Substitutions in an antibody Fv directed against NapD

The target was the chaperone NapD from Alphaproteobacteria.

Target sequence: MPATECPSRREILTGRLSDHPVVAEAHVSSLVVHVRPEQAASARVAMECMPGVEIHAAAAGKLIVTLETESDAEIVTRLNAISLLDGVMSAALVFHHVEADAGSAAGRA

Starting Fv, with the heavy chain (HC) and light chain (LC) each numbered sequentially: VH: QVQLVQSGAEVKKPGSSVKVSCKASGYTFTDDAISWVRQAPGQGLEYLGIISPWDGMTNYNEKFKGRVTITADKSTSTAYMELSSLRSEDTAVYYCARAEVDLEELSVSLDVWGQGTMVTVSS VL: DVVMTQSPLSLPVTLGQPASISCRSSQSRLRSIVNSFLYWFQQRPGQSPRRLIYKASNRYSGVPDRFSGSGSGTDFTLKISRVEAEDVGVYYCMQSYKVPGTFGQGTKLEIK

Modelled complex:
């Protein structure tokens, strides 16, 4: 049954640069997600299938979750998707950091 | 005081299984995860897997692929690690450690370790 | 699996002198996140490992202030400002950002 939880997503295009001048940025964010016990297992599986999402631990129904995204908009999209999962009582962004991707000049201003 | 107490040393033959227990006390057992780590004689630390007793979720090092099973019994505050199809290279000290979650620091750390259980696999 | 590479593997040090142990992660993209899940442990001879450093640079309660951690991205360092006899043992870095968590090979610190 594991294959039905998160089918392979090889076709998601990664941050390959086009000919526009903006270089890719990497966004790293941390969330605290609070889940009900009854849906905790299914909610964790659903989050594990989301691109760039890692689940690190539970403490009495609270999870430390990290996101790796390419934009602010993707953070909002992921946060909203997590918040709508069955059994998720809250999801809060508690840390956000932006890094310049390896092919770019040192840090963007 | 948080404490993890493990079962005693075991001597096993190749091809058999071993089940090591880890009894937790001094904290709410379901608040944090339990990890299992081993150390072969003269070697470094090797991660086996983790269980969250709160929801029973596990995650395993793929190296042990189907040979390791980690369980928890909430009624006795005890975690178990079972390793099957034992080989001589499985001879090691097996540790349980609490994976403590700190939501203020956004960290998970192996903060308390059991005393270790020596498992010897010999023919 | 994320590979953690420690250097040196053997570190003889004179009492009272500084010691420095490095740890490099094979995780290449979004490396700053590894800081939040980078740990150091000490294992004295015949004992279970004990916690030293979390989040790359934060000492746990009860750890002497002569221990310090630093680094970011893929390169991390544990320093002991003045080595004492009780510091003999093996030191491990660990990452827990990617599953499975992985340890460095260990650095054996000895008094010469």
């Amino acid at each position: 049954m594991p294959a039905t939880e998160c089918p392979s997503r090889r076709e998601i295009l990664t941050g390959r640069l086009s000919d526009h001048p903006v270089v890719a940025e990497a966004h790293v964010s941390s969330l605290v997600v609070h889940v009900r016990p009854e849906q905790a297992a299914s909610a964790r599986v659903a989050m594990e299938c989301m691109p760039g999402v890692e689940i690190h631990a539970a403490a009495a129904g609270k999870l430390i979750v990290t996101l790796e995204t390419e934009s602010d908009a993707e953070i909002v999209t992921r946060l909203n998707a997590i918040s709508l999962l069955d059994g998720v009582m809250s999801a809060a962004l508690v840390f956000h950091h932006v890094e310049a991707d390896a092919g770019s000049a040192a840090g963007r201003a | 005081q948080v404490q993890l107490v493990q079962s005693g040393a075991e001597v096993k033959k190749p091809g058999s299984s071993v089940k090591v227990s880890c009894k937790a006390s001094g904290y709410t057992f379901t608040d944090d995860a339990i990890s299992w780590v081993r150390q072969a004689p003269g070697q470094g630390l090797e991660y086996l897997g983790i269980i969250s007793p709160w929801d029973g979720m596990t995650n395993y090092n793929e190296k042990f692929k189907g040979r390791v099973t980690i369980t928890a019994d909430k009624s006795t505050s005890t975690a178990y690690m079972e390793l099957s199809s034992l080989r001589s290279e499985d001879t090691a000290v097996y540790y349980c450690a609490r994976a403590e979650v700190d939501l203020e620091e956004l960290s998970v750390s192996l903060d308390v370790w059991g005393q270790g259980t020596m498992v010897t696999v010999s023919s | 699996d994320v590979v953690m590479t420690q250097s040196p593997l053997s570190l003889p040090v004179t009492l009272g002198q500084p010691a420095s142990i490095s740890c490099r992660s094979s995780q290449s993209r979004l490396r700053s996140i590894v800081n939040s899940f980078l740990y150091w442990f000490q294992q004295r001879p015949g004992q279970s490992p004990r916690r030293l450093i979390y989040k790359a640079s934060n000492r746990y309660s009860g750890v002497p202030d002569r221990f310090s951690g630093s680094g970011s991205g893929t390169d991390f360092t544990l320093k002991i400002s003045r080595v004492e006899a009780e510091d003999v043992g093996v030191y491990y870095c660990m990452q827990s950002y990617k599953v499975p968590g992985t340890f460095g090979q260990g650095t054996k610190l000895e008094i010469k």

All structures and changes in binding were computed, and none was checked by experiment.

1. The predicted affinity of the HC L106N, LC R29Q variant fell far below that of the starting design. HC Leu106 had packed against target Val94, and LC Arg29 had formed a salt bridge with target Asp101. The variant could not be placed reliably on the target, but losing the hydrophobic contact, the charge pair or both may have been responsible.

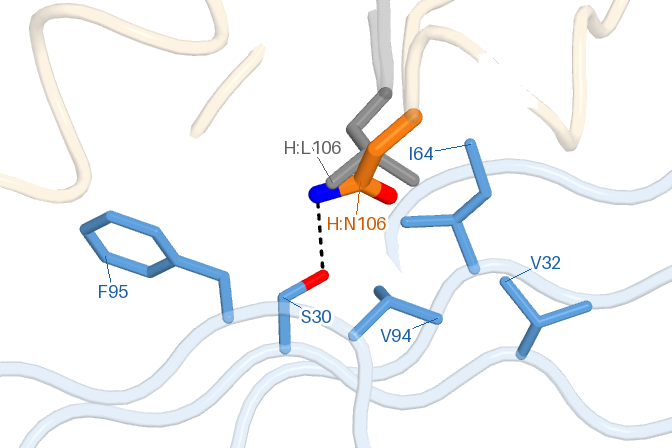
HC L106N is shown near target Val32, Ile64 and Val94, with the old side chain gray, the new one orange and target residues blue. Only one of the repeated predictions is pictured each time, with dashes for its possible hydrogen bonds; only those that persist from model to model count as bonds in the text.

2. LC R31H with LC S96L seemed to diminish modelled affinity. LC Arg31 had only grazed target Glu99, whereas histidine packed against target Val28; LC position 96 stayed at the margin of target His56. LC Arg29 gained contact with target Glu68, but LC Leu30 left target Val28 and Glu68, and the LC Ser32 backbone lost its hydrogen bond to target Glu99. These losses may have outweighed the gains.

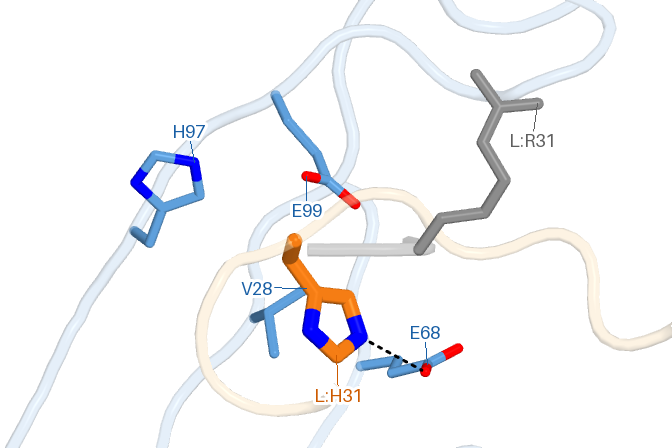
LC R31H is shown near target Val28 and Glu99, with the earlier binder superimposed on the new pose.

3. Introducing HC M57I and LC R29H was predicted to lower binding. HC Met57 had rested against target Ala41 and Arg44, and no dependable complex was obtained for the variant. Branched isoleucine may have fitted less well than flexible methionine, while mostly uncharged histidine would replace arginine poorly opposite target Asp101.

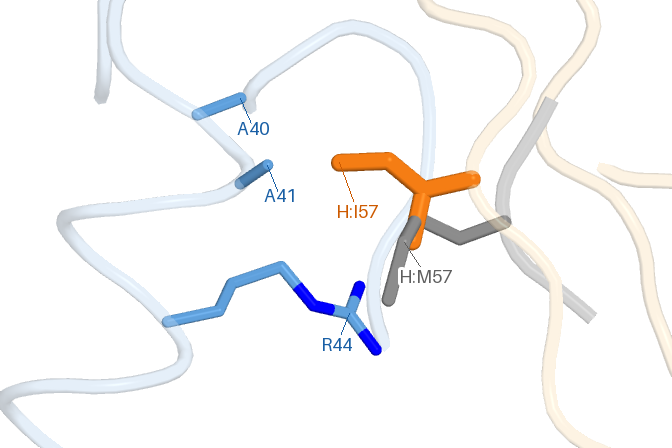
HC M57I is shown beside target Ala40, Ala41 and Arg44.

4. For HC V108F with LC S32R, the computed verdict was a less stable complex. HC Val108 had contacted target Ala57, and LC Ser32 had hydrogen-bonded to target Glu99 through both backbone and side chain. The new binding mode was uncertain, although both replacements were much larger and could have crowded the interface.

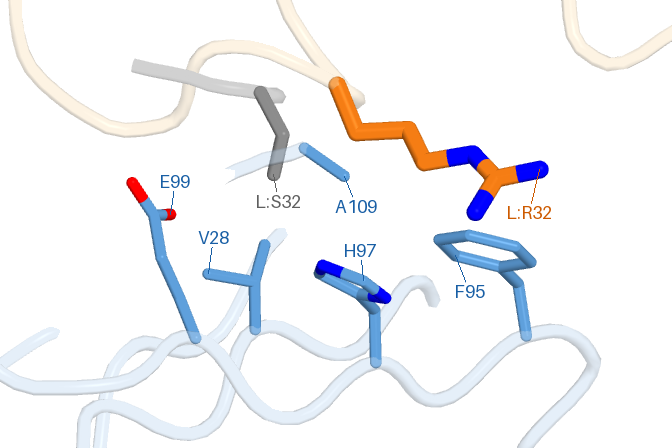
LC S32R is shown near target Val28, His97 and Glu99.

5. The expected effect of LC L30D and LC Y97D on affinity was detrimental. The leucine had packed against target Val28 and Glu68, and the tyrosine against target His56 and Thr66. The new contacts could not be assigned with confidence, but two carboxylates would plausibly sacrifice packing and be repelled by this acidic region.

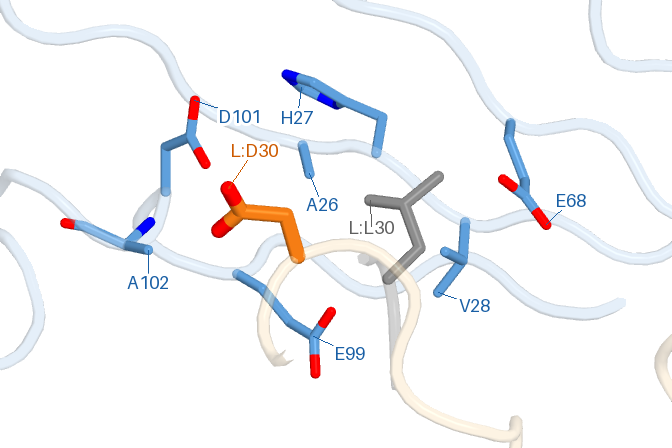
LC L30D is shown near target Val28, Glu68 and Glu99, with the variant superimposed on the earlier pose.

6. The LC R31L, LC Y97F variant's predicted affinity decreased. LC position 31 still only brushed target Glu99. LC Phe97 kept target His56 and added a backbone hydrogen bond to it, but lost target Thr66. HC Ser52 gained a hydrogen bond to the target Ala60 backbone, while HC Val101 left target Ala57. This mixed exchange offered no clear explanation.

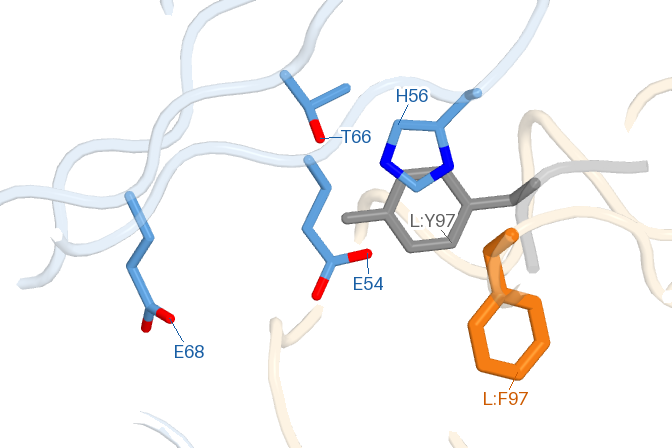
LC Y97F is shown beside target His56, Thr66 and Glu68.

7. HC V108F with LC K98Y appeared to weaken computed binding. Phenylalanine again added bulk where valine had met target Ala57, and tyrosine could not reproduce the lysine's salt bridge to target Glu54. Either could have mattered, and no trustworthy structure emerged to distinguish them.

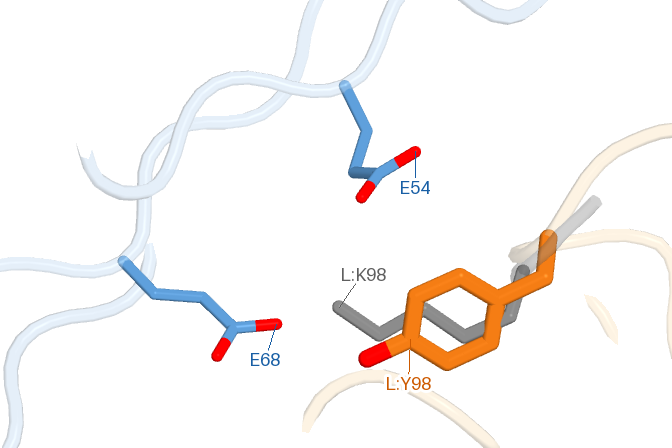
LC K98Y is shown near target Glu54 and Glu68, with the variant superimposed on the earlier pose.

8. Introducing LC L30I and LC F37Y was predicted to leave binding about the same. LC Ile30 retained target Val28 and Glu68 and added Ala26, while LC Tyr37 retained target His56 and Thr66. LC Ser32 gained a hydrogen bond to target His97, and LC Tyr97 lost target His56. These conservative substitutions apparently preserved most of the packing, but were not carried forward.

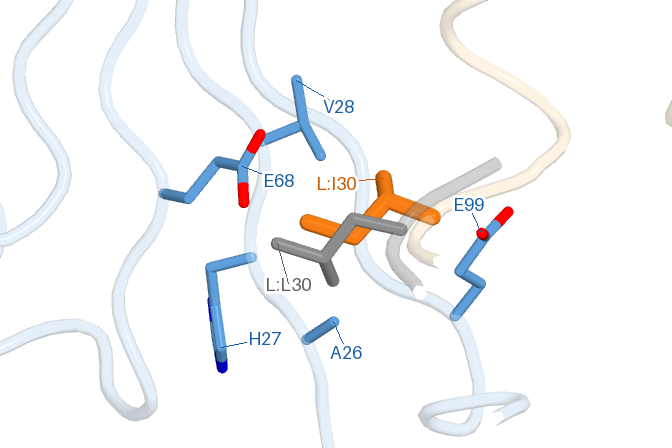
LC L30I is shown beside target Ala26, Val28 and Glu68.

9. HC D31I with LC L30R was computed to be roughly neutral for binding. HC position 31 remained peripheral to target Ala59 and Ala60. LC Arg30 gave up the leucine's packing and merely skimmed target Ala26, while LC Arg31 took over contact with target Glu68, perhaps in compensation. HC Trp54 lost target Val35, and LC Ser32 lost one hydrogen bond to target Glu99. The starting Fv remained the best design so far.

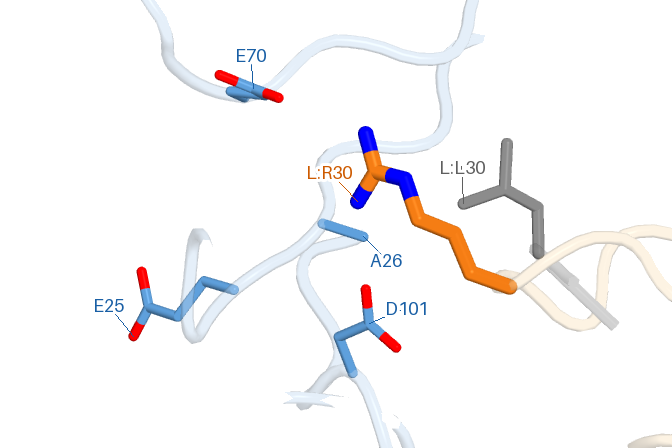
LC L30R is shown near target Glu25, Ala26 and Asp101, with the earlier binder superimposed on the new pose.

10. The expected effect of HC D55I and HC L106M on affinity was beneficial. HC position 55 exchanged a salt bridge with target Arg44 for packing against target Ala40 and Ala58. Where leucine had engaged only target Val94, HC Met106 also reached target Ser30, Leu31, Val32, Ile64 and Phe95, suggesting that a longer, flexible side chain suited these largely hydrophobic strands. HC Thr30 gained a backbone hydrogen bond with target Ala60, and HC Ser52 and Trp54 met target Ala58. HC Val101 lost target Ala57, and LC Phe37 and Tyr97 lost target His56. Neither substitution could be credited alone, and both were carried forward in the best design so far.

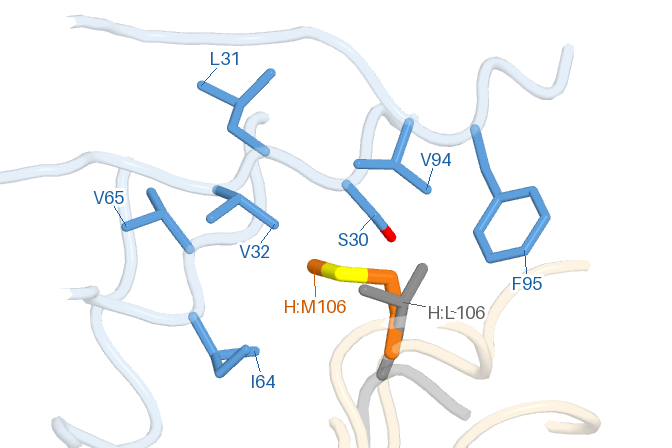
HC L106M is shown among target Ser30, Leu31, Val32, Ile64, Val94 and Phe95.

11. The HC S52N, LC F37I variant's predicted affinity dropped sharply relative to the best design so far. HC Ser52 had packed against target Ala58 and hydrogen-bonded to its backbone, and LC Phe37 had lain against target Thr66. The variant's placement was unreliable. Asparagine may have been too large for that close approach, or the aromatic ring, which tyrosine had preserved earlier, may have been needed.

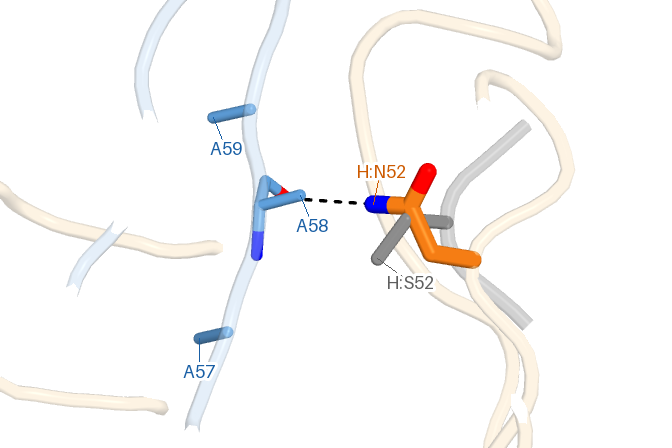
HC S52N is shown beside target Ala57, Ala58 and Ala59.

12. HC I55L with LC V99I seemed to leave modelled affinity intact. HC Leu55 covered target Ala40 and Ala58 as isoleucine had, consistent with their similar size and hydrophobicity. LC Ile99 packed against target Glu54 and His56, which valine had scarcely reached, and HC Trp54 gained target Ala40. The extra packing brought no evident advantage, and the pair was not retained.

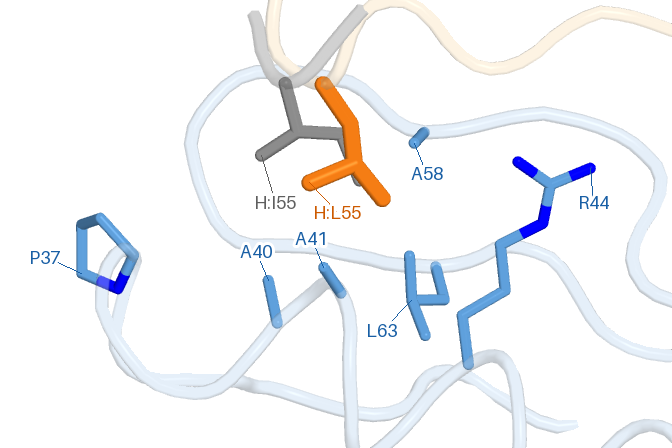
HC I55L is shown near target Pro37, Ala40 and Ala58.

13. Introducing HC W54Y and LC V99N was predicted to raise binding greatly. HC Tyr54 kept target Pro37 and Gly61 but exchanged Val35 and Ala58 for Ala60. LC Asn99 formed a hydrogen bond from its backbone to target Glu54, where valine had made only glancing contact. HC Ile55 shifted from target Ala58 to Pro37, HC Met57 reached target Leu63, and HC Val101 regained target Ala57. The smaller ring may have let its neighbours settle, and asparagine may have suited the polar surroundings, but their contributions were not separated. Both substitutions entered the best design so far.

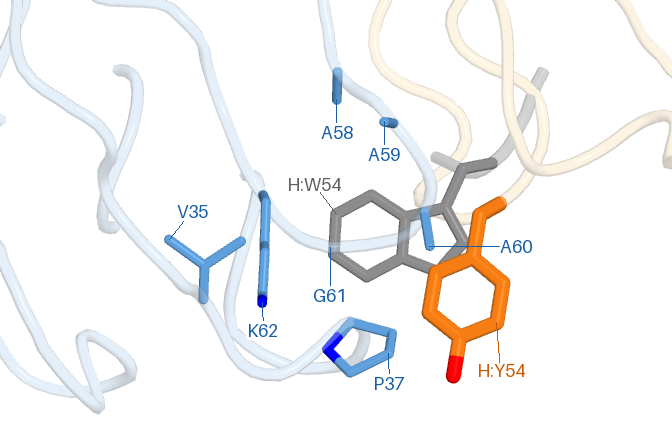
HC W54Y is shown beside target Val35, Pro37, Ala60 and Gly61.

14. For LC S32G with LC K98H, the computed verdict was strong destabilization of binding. LC Ser32 had hydrogen-bonded to target His97 and Glu99, and LC Lys98 had by then paired with target Glu68. Neither replacement held a persistent contact, and the Fv sat differently on the target, suggesting that one or both polar anchors had helped to orient it.

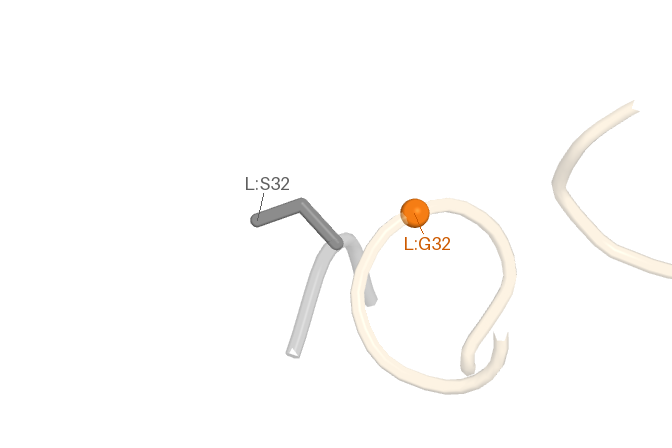
LC S32G is shown with the earlier binder superimposed on the new pose and no target residue near enough to draw.

15. The expected effect of HC D32S and HC I55Y on affinity was highly detrimental. HC position 32 lost its faint contact with target Ala58. HC Tyr55 retained target Pro37 and Ala40, added Val35, Ala58, Gly61 and Leu63, and hydrogen-bonded to the target backbone at Val35 and Gly61. However, HC Met57 moved from target Ile55 and Ala57 to Ala40, and HC Asn59 lost its hydrogen bond to the target Ile55 backbone. The bulky ring may have gained its contacts at its neighbours' expense, although removing the aspartate could also have contributed.

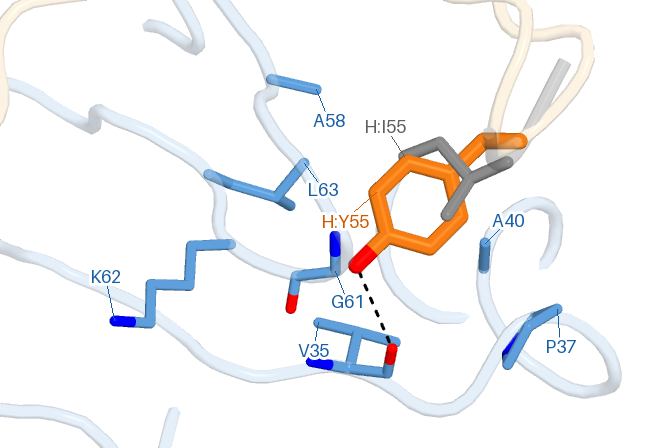
HC I55Y is shown among target Val35, Pro37, Ala40, Gly61 and Leu63.

The best design overall was variant 13, carrying HC W54Y, D55I and L106M with LC V99N. Its interface was modelled with confidence, and its predicted binding far exceeded that of the starting Fv.

Final sequence: VH: QVQLVQSGAEVKKPGSSVKVSCKASGYTFTDDAISWVRQAPGQGLEYLGIISPYIGMTNYNEKFKGRVTITADKSTSTAYMELSSLRSEDTAVYYCARAEVDLEEMSVSLDVWGQGTMVTVSS VL: DVVMTQSPLSLPVTLGQPASISCRSSQSRLRSIVNSFLYWFQQRPGQSPRRLIYKASNRYSGVPDRFSGSGSGTDFTLKISRVEAEDVGVYYCMQSYKNPGTFGQGTKLEIK

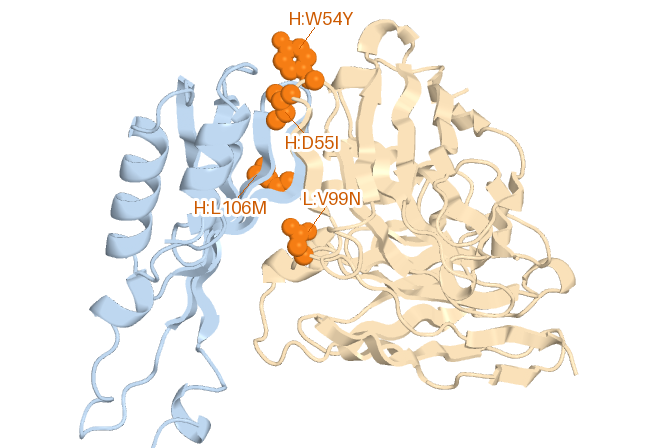
The final complex is shown with the target pale blue, the binder pale orange and the substituted side chains as orange spheres.

Overall, the predictions favored hydrophobic HC packing flanked by polar LC anchors. In the third HC loop, they favored flexible Met106 against target Val32, Ile64, Val94 and Phe95, with aliphatic HC Val101, Leu103 and Val108 covering the surface around target Ala57 and Ile64. In the second, they favored a small Ser52, an aromatic Tyr54 beside target Pro37, isoleucine or leucine at HC position 55, and HC Met57 and Asn59 beside target Arg44. On the LC, the preferred set comprised Ser32 bonding to target His97 and Glu99, aromatic residues at LC positions 37 and 97 against target Thr66, a positive LC Lys98 near target Glu68, and LC Asn99 beside target Glu54.

The changes to avoid were large rings at HC positions 55 and 108, a short polar residue at HC position 106, acidic residues facing the target's glutamates, and replacement of LC Arg29, Ser32 or Lys98. Because substitutions always came in pairs, these single-position preferences remained inferences, and added contacts alone did not ensure better predicted binding.